Interviewer: The starting design is an antibody Fv against a HEPN domain-containing protein from unclassified Elusimicrobiota.

The target is: MDEITGLVKKAEEEIKAAEMLIKEELCRIAVSRAYYAMFYVAEALLLTRELSFSSHKGVISNFGREFVKSGIFDKKFQKALRDIFELRQNCDYDPLPEIDESKTKQALQNAKDFINAAKIYLAVKG

The starting design is: VH: QVQLVQSGAEVKKPGSSVKVSCKASGGSFSGRIVSWVRQAPGQGLEWMGGIAVDSGYTNYAQKFQGRVTITADESTSTAYMELSSLRSEDTAVYYCARELQIRGVNLGALDVWGQGTLVTVSS VL: AIRMTQSPSSVSASVGDRVTITCRASQGIRNALAWYQQKPGRAPKLLISTASTRQSGVPSRFSGGGSGRGFTLTISSLQLEDFATYYCQQFFDPLWTFGQGTKVEIK

Predicted starting complex, target first:
Amino acid sequence: MDEITGLVKKAEEEIKAAEMLIKEELCRIAVSRAYYAMFYVAEALLLTRELSFSSHKGVISNFGREFVKSGIFDKKFQKALRDIFELRQNCDYDPLPEIDESKTKQALQNAKDFINAAKIYLAVKG
Amino acid sequence: QVQLVQSGAEVKKPGSSVKVSCKASGGSFSGRIVSWVRQAPGQGLEWMGGIAVDSGYTNYAQKFQGRVTITADESTSTAYMELSSLRSEDTAVYYCARELQIRGVNLGALDVWGQGTLVTVSS
Amino acid sequence: AIRMTQSPSSVSASVGDRVTITCRASQGIRNALAWYQQKPGRAPKLLISTASTRQSGVPSRFSGGGSGRGFTLTISSLQLEDFATYYCQQFFDPLWTFGQGTKVEIK
Repeated sequence: MDEITGLVKKAEEEIKAAEMLIKEELCRIAVSRAYYAMFYVAEALLLTRELSFSSHKGVISNFGREFVKSGIFDKKFQKALRDIFELRQNCDYDPLPEIDESKTKQALQNAKDFINAAKIYLAVKG
Repeated sequence: QVQLVQSGAEVKKPGSSVKVSCKASGGSFSGRIVSWVRQAPGQGLEWMGGIAVDSGYTNYAQKFQGRVTITADESTSTAYMELSSLRSEDTAVYYCARELQIRGVNLGALDVWGQGTLVTVSS
Repeated sequence: AIRMTQSPSSVSASVGDRVTITCRASQGIRNALAWYQQKPGRAPKLLISTASTRQSGVPSRFSGGGSGRGFTLTISSLQLEDFATYYCQQFFDPLWTFGQGTKVEIK
């Protein structure tokens, strides 16, 4: 339980950081922070099943298998997690970043929605 | 205002199968989980199994494993329950019900129920 | 599977009485418990989710309590329309189970 709670708190800290970065027009870095917020939440959820994985793709894939395929979480959360993972990777390797503020704000909102959904699940079953 | 509308009552012989339908009216099953619950005359509620409509992923109660098949057609917002090798003990009202969803999370309480389908198994 | 045991099996009561129904789980289920009301010939109706959360349209005389293994449904002032059978249900484990039911009858 301490590790699950710690991951949720880390996710909330990343959201606060991403909001500050958007205000400072640093959208590329904000996307990375929002990604890690969603990633930590996916890890926290997997820990309720005593699962952990060493790779980012392992965490993302197994969140889908355990929580979305089963129908517990709406498929929109898997899509959001995969979309932000791809967006972050494009940002990391693209010498001419093309992320606008609108895409960044949507990614941040998707991360917030996922954190809120996870908190509901954890309060009842975690 | 979603309603679940089930197919009509059926009379079956032992050894046969029955397939009951459950259609969402005034909404859809997208993103939802549908359960099947039965109730024999004068008895309590018995969960049989459920399906995640989007993926087709199913869970079955151990008692019904091997005899029950739950399916769904997301495009028609219809779930189905088929029970095979019927016995007189399978005489019951069969309900479909949808899981309560809060902010995209399906939690397992059953918030909307169909009207029930009486299945009578007699020789 | 998680067994859910209700008590009492039945209760005779008068309009205006306080009625308490107990549900016990064979293991801890946190607050993943629901209460249903069922009248004869009718489908069950969800009253309470997550042990204590009253569903929309459910009168305030219904309250749920407890966590872990022991749960209660209380009807603070029984009304004529409350004579029914009540079921608890756990949704902690993916294999949902119900209690055996408690019938509330007119005395």

How does it sit?

Designer: The heavy chain (HC) covers the target's Lys69 to Asp74 loop and neighboring Lys75, with CDR-H3 reaching the C-terminal helix. The light chain (LC) meets the target's tail, Val124 to Gly126. Numbering is sequential along each chain, and residues without HC or LC are the target's. All structures and binding effects here are computed estimates that experiments would have to confirm.

Interviewer: With that as the reference, what does HC I33W + G104K + N106V do?

Designer: HC Ile33 rests on Gly71, HC Gly104 shares a backbone hydrogen bond with Asp74, and HC Asn106 bonds to the backbones of Gly71 and Ile72. The combination is predicted to be very damaging. No reliable pose emerges; crowding is plausible, but no single replacement can be blamed.

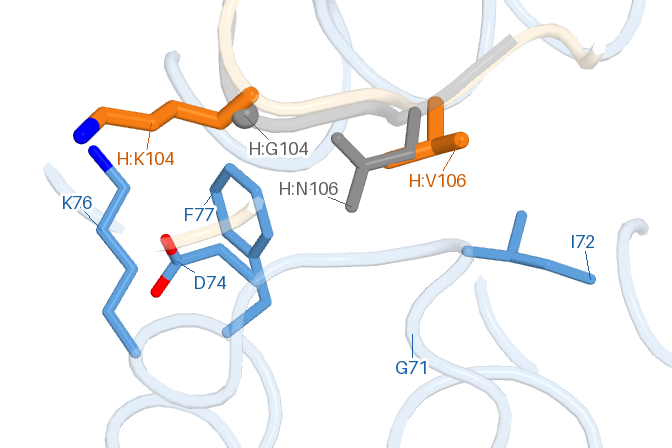
HC G104K and N106V near target Gly71, Ile72 and Asp74, with old side chains gray, new ones orange and target residues blue. Dashes in these pictures mark polar contacts in a single prediction; the description keeps to bonds found in a majority of the models.

Interviewer: How about HC I102Y?

Designer: HC Ile102, in CDR-H3, lies against Ile120. Tyrosine is expected to hurt badly. The placement becomes uncertain, perhaps because a long, polar-tipped ring suits this aliphatic contact poorly.

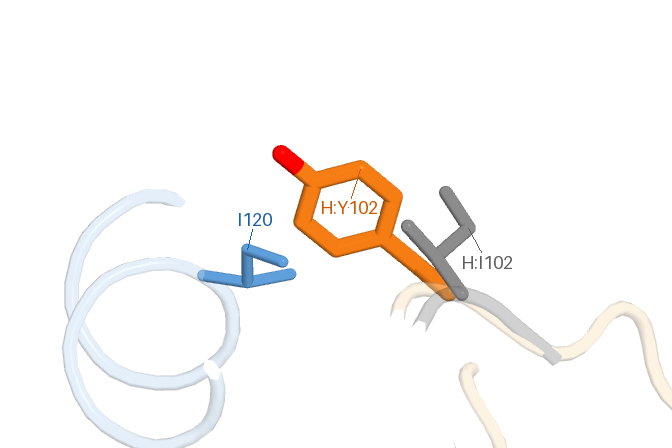
HC I102Y overlaid on the reference pose beside target Ile120.

Interviewer: And HC V105I?

Designer: HC Val105 nestles among Phe73, Ala117 and Tyr121. The prediction is strongly deleterious, with no dependable pose. Isoleucine adds just one carbon, suggesting that this hydrophobic pocket is already full.

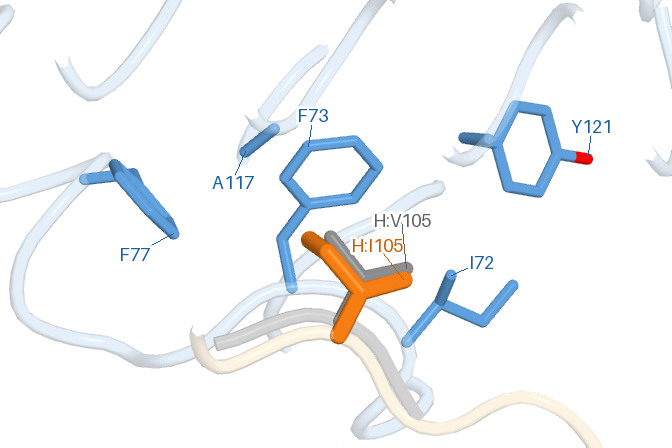
HC V105I overlaid on the reference pose among target Phe73, Ala117 and Tyr121.

Interviewer: What about HC I33D + HC N106D + LC A32G?

Designer: HC Ile33 and HC Asn106 both meet Gly71, while LC Ala32 grazes Val124. Together the replacements are predicted to be highly damaging, leaving the pose unresolved. Two carboxylates near backbone carbonyls could be costly, though neither is isolated.

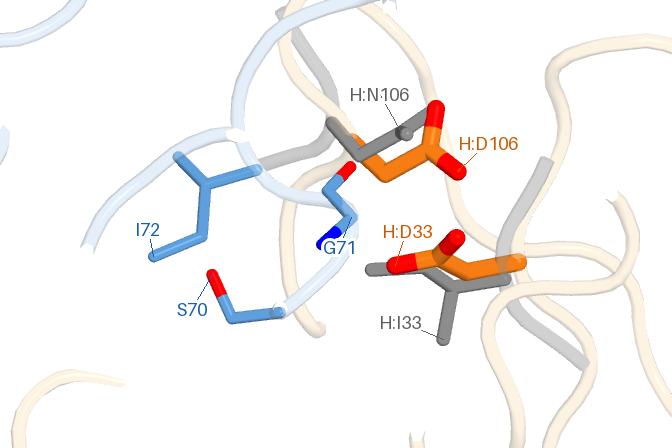
HC I33D and N106D overlaid on the reference pose near target Ser70, Gly71 and Ile72.

Interviewer: How does HC G104E fare?

Designer: HC Gly104 bonds backbone to backbone with Asp74. Glutamate is expected to hurt severely. No clear pose forms, and I suspect this close approach leaves little room for a side chain.

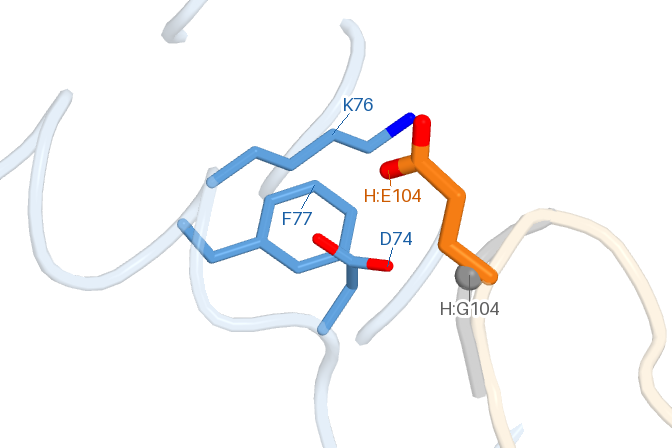
HC G104E overlaid on the reference pose near target Asp74, Lys76 and Phe77.

Interviewer: And HC D54Q + G104I + L107M?

Designer: HC Asp54 forms a salt bridge with Lys75, while the backbones of HC Gly104 and HC Leu107 bond to Asp74 and Lys125. This set is predicted to be very deleterious. HC Gln54 still touches Lys75, HC Ile104 meets Lys76 and Phe77, and HC Met107 reaches Val124. All three polar links vanish, however, and the packing apparently cannot compensate.

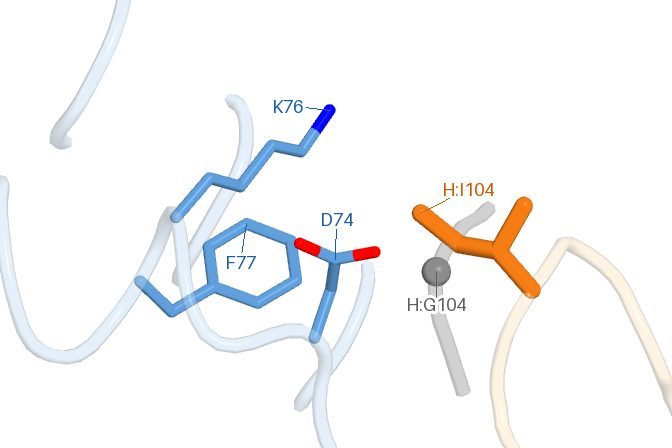
HC G104I beside target Asp74, Lys76 and Phe77.

Interviewer: What happens with HC N106S?

Designer: HC Asn106 holds the backbones of Gly71 and Ile72. A large damaging effect is predicted, without a trustworthy pose. Serine may be too short to replace the amide's bond to Gly71.

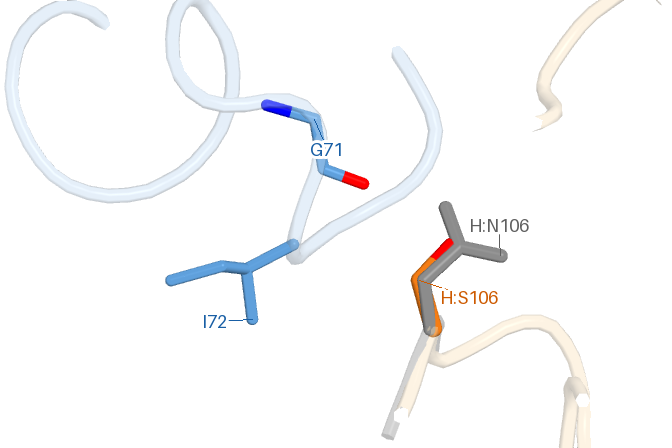
HC N106S overlaid on the reference pose near target Gly71 and Ile72.

Interviewer: And HC L107K?

Designer: HC Leu107 bonds to Lys125 through its backbone. Lysine is expected to hurt greatly, and the pose is undetermined. Any charge here may sit uncomfortably beside hydrophobic Ile120 and Val124.

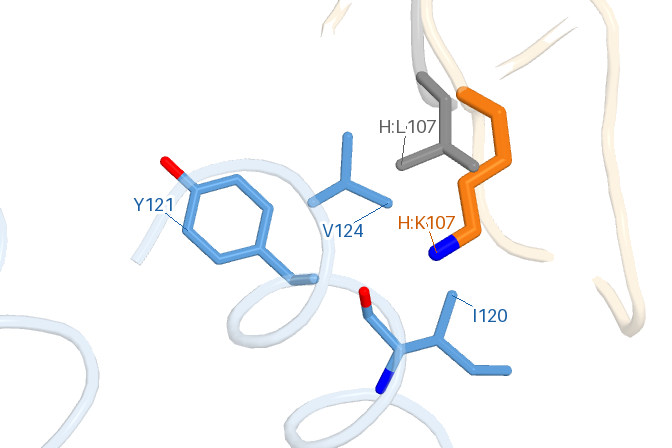
HC L107K overlaid on the reference pose near target Ile120, Tyr121 and Val124.

Interviewer: What does LC R30K do?

Designer: LC Arg30, in CDR-L1, touches Val124, Lys125 and Gly126, bonding to Gly126's backbone. Lysine is predicted to be beneficial and enters the reference. It gives up Val124 but keeps the rest, while LC Asn31 gains hydrogen bonds to the backbones of Ala123 and Val124. The slimmer side chain may let the loop settle closer.

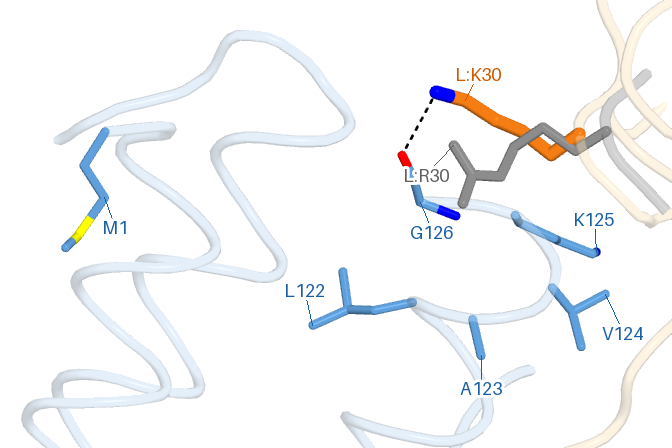
LC R30K beside target Leu122 through Gly126.

Interviewer: How about HC D54G + Y57R + N106D?

Designer: HC Asp54 pairs with Lys75, HC Tyr57 lies on Lys69 and Ser70, and HC Asn106 bonds to Gly71 and Ile72. The trio is predicted to be deleterious. HC Arg57 keeps the packing and adds a bond to Arg65's backbone, but the salt bridge goes, HC Asp106 retains only Ile72, and HC Ile102 leaves Ile120. Those losses probably outweigh the gain.

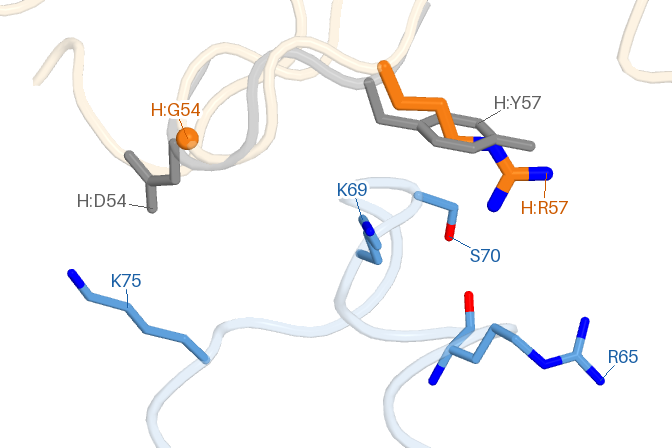
HC Y57R and D54G near target Arg65, Lys69, Ser70 and Lys75.

Interviewer: What does HC N106S do in this reference?

Designer: HC Asn106 still has both bonds to the target loop. Serine is expected to hurt substantially. It makes no lasting contact and the binder shifts, separating HC Ile102 from Ile120, LC Lys30 from Gly126 and LC Asn31 from Ala123. The asparagine seems to position both chains.

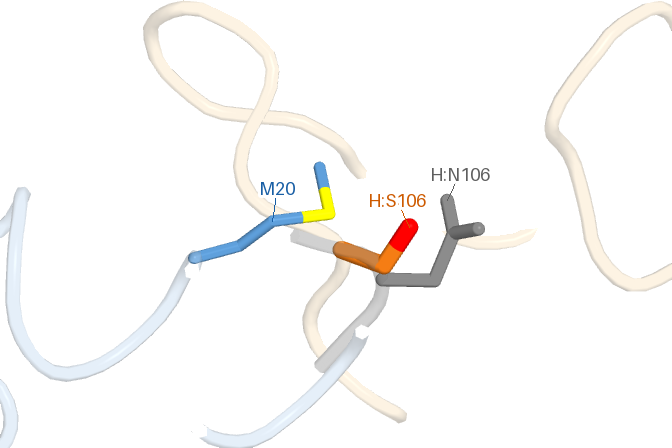
HC N106S near target Met20, with the reference binder overlaid on the variant's pose.

Interviewer: And HC A52H + HC L107K + LC I29W?

Designer: HC Ala52 brushes Lys69 to Gly71, HC Leu107's backbone bonds to Lys125, and LC Ile29 skims Val124. The predicted effect is severely damaging, with no credible pose. HC L107K was unfavorable alone, so this says little about the two added rings.

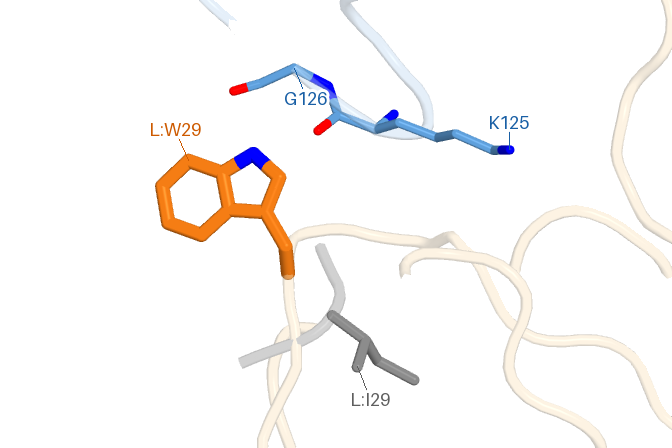
LC I29W overlaid on the reference pose near target Lys125 and Gly126.

Interviewer: What about HC D54P + Y57H + L107R?

Designer: The original residues engage Lys75, the Lys69 and Ser70 pair, and Lys125, respectively. This combination is predicted to be strongly deleterious. No pose is secure; removing the salt bridge and charging HC position 107 could both contribute.

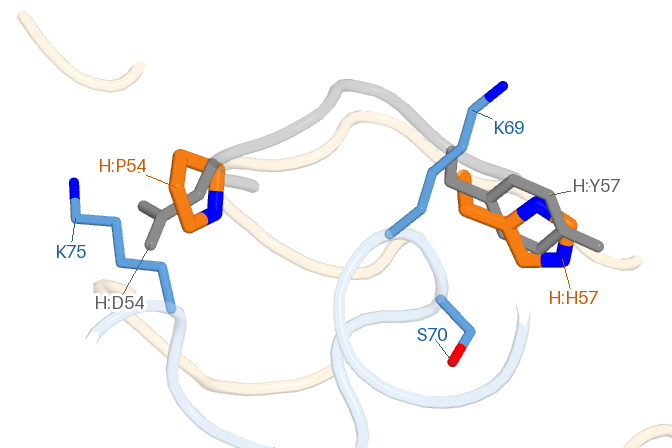
HC Y57H and D54P overlaid on the reference pose near target Lys69, Ser70 and Lys75.

Interviewer: And HC Y57L?

Designer: HC Tyr57, in CDR-H2, covers Lys69 and Ser70. Leucine is predicted to be neutral, so the reference stays. It touches the same pair, suggesting that the ring is dispensable.

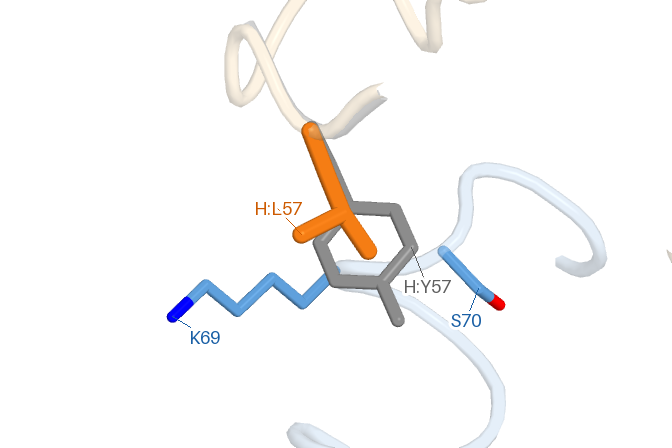
HC Y57L beside target Lys69 and Ser70.

Interviewer: How does LC K30M fare?

Designer: LC Lys30 contacts Lys125 and Gly126, bonding to the latter's backbone. Methionine is expected to help and is carried forward. It loses the bond but adds packing on Val124. An uncharged, flexible chain may suit that valine and avoid repelling Lys125.

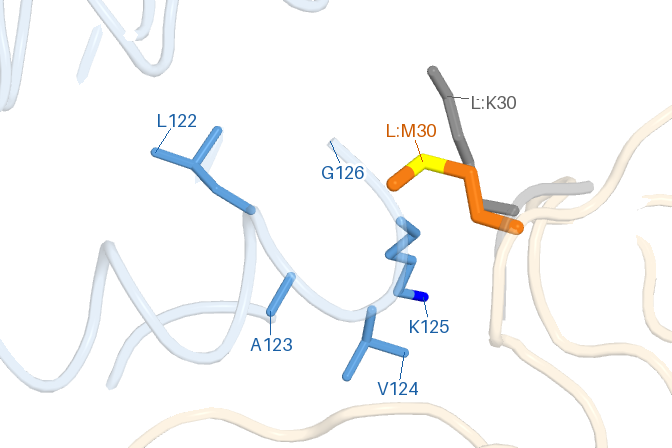
LC K30M beside target Leu122 through Gly126.

Interviewer: And LC T50V?

Designer: LC Thr50, in CDR-L2, touches Val124. Valine is predicted to be tolerated, without gain, and is not kept. The similarly shaped side chain preserves that contact, while LC Ala32 loses a backbone bond to Val124 at little apparent cost.

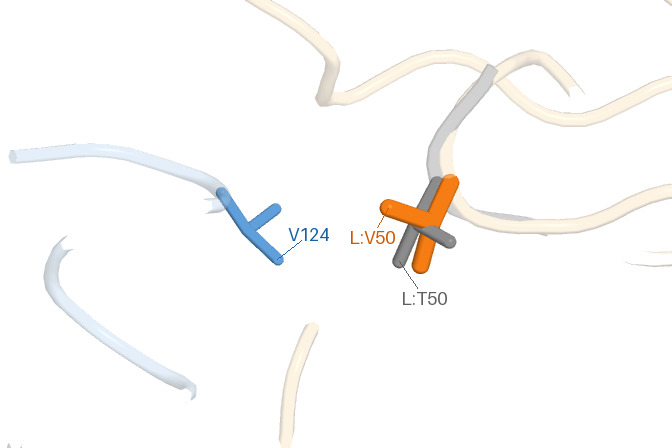
LC T50V beside target Val124.

Interviewer: What does LC M30K + F92P + P94E do?

Designer: LC Met30 lies along Val124 to Gly126. In CDR-L3, LC Phe92 touches Lys125 and LC Pro94 has no stable contact. The round is predicted to be advantageous and becomes the reference. LC Lys30 keeps Lys125 and Gly126, and neither LC Pro92 nor LC Glu94 steadily touches the target. Between them, though, LC Asp93 gains a salt bridge with Arg49 and a hydrogen bond to Tyr121. HC Leu107 trades its Lys125 bond for packing on Val124. The loop may be reshaped to present the aspartate, but no replacement earns individual credit.

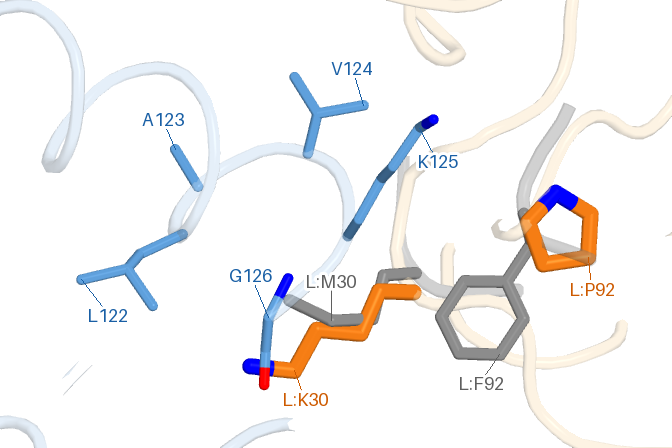
LC M30K and F92P near target Leu122 through Gly126.

Interviewer: Which design is best overall?

Designer: That one, the starting design with LC R30K + F92P + P94E. It is predicted to bind far better than the start, with a confidently modelled interface.

Its sequence is: VH: QVQLVQSGAEVKKPGSSVKVSCKASGGSFSGRIVSWVRQAPGQGLEWMGGIAVDSGYTNYAQKFQGRVTITADESTSTAYMELSSLRSEDTAVYYCARELQIRGVNLGALDVWGQGTLVTVSS VL: AIRMTQSPSSVSASVGDRVTITCRASQGIKNALAWYQQKPGRAPKLLISTASTRQSGVPSRFSGGGSGRGFTLTISSLQLEDFATYYCQQFPDELWTFGQGTKVEIK

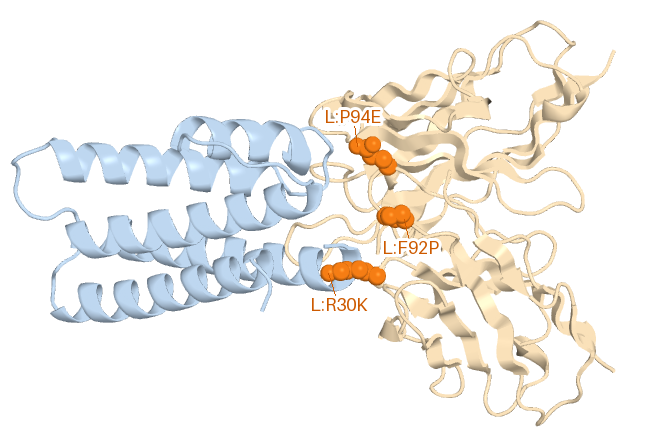
The final complex, with the target pale blue, the binder pale orange and side chains differing from the start as orange spheres.

Interviewer: So what does this target want from a binder?

Designer: The predictions favor a closely fitted CDR-H3: HC Ile102 on Ile120, HC Gly104 against Asp74, HC Val105 by Phe73 and Ala117, HC Asn106 bonding to Gly71 and Ile72, and hydrophobic HC Leu107 beside Val124. They also support keeping acidic HC Asp54 opposite Lys75, though it is never changed alone. HC position 57 accepts tyrosine or leucine, and LC position 50 threonine or valine.

Along the target's tail, they favor methionine or lysine over arginine at LC position 30, backbone bonds from LC Asn31 and LC Ala32, and acidic LC Asp93 reaching Arg49, Tyr121 and Lys125. They argue against enlarging HC positions 102, 104 or 105, shortening HC Asn106, or putting a positive charge at HC position 107.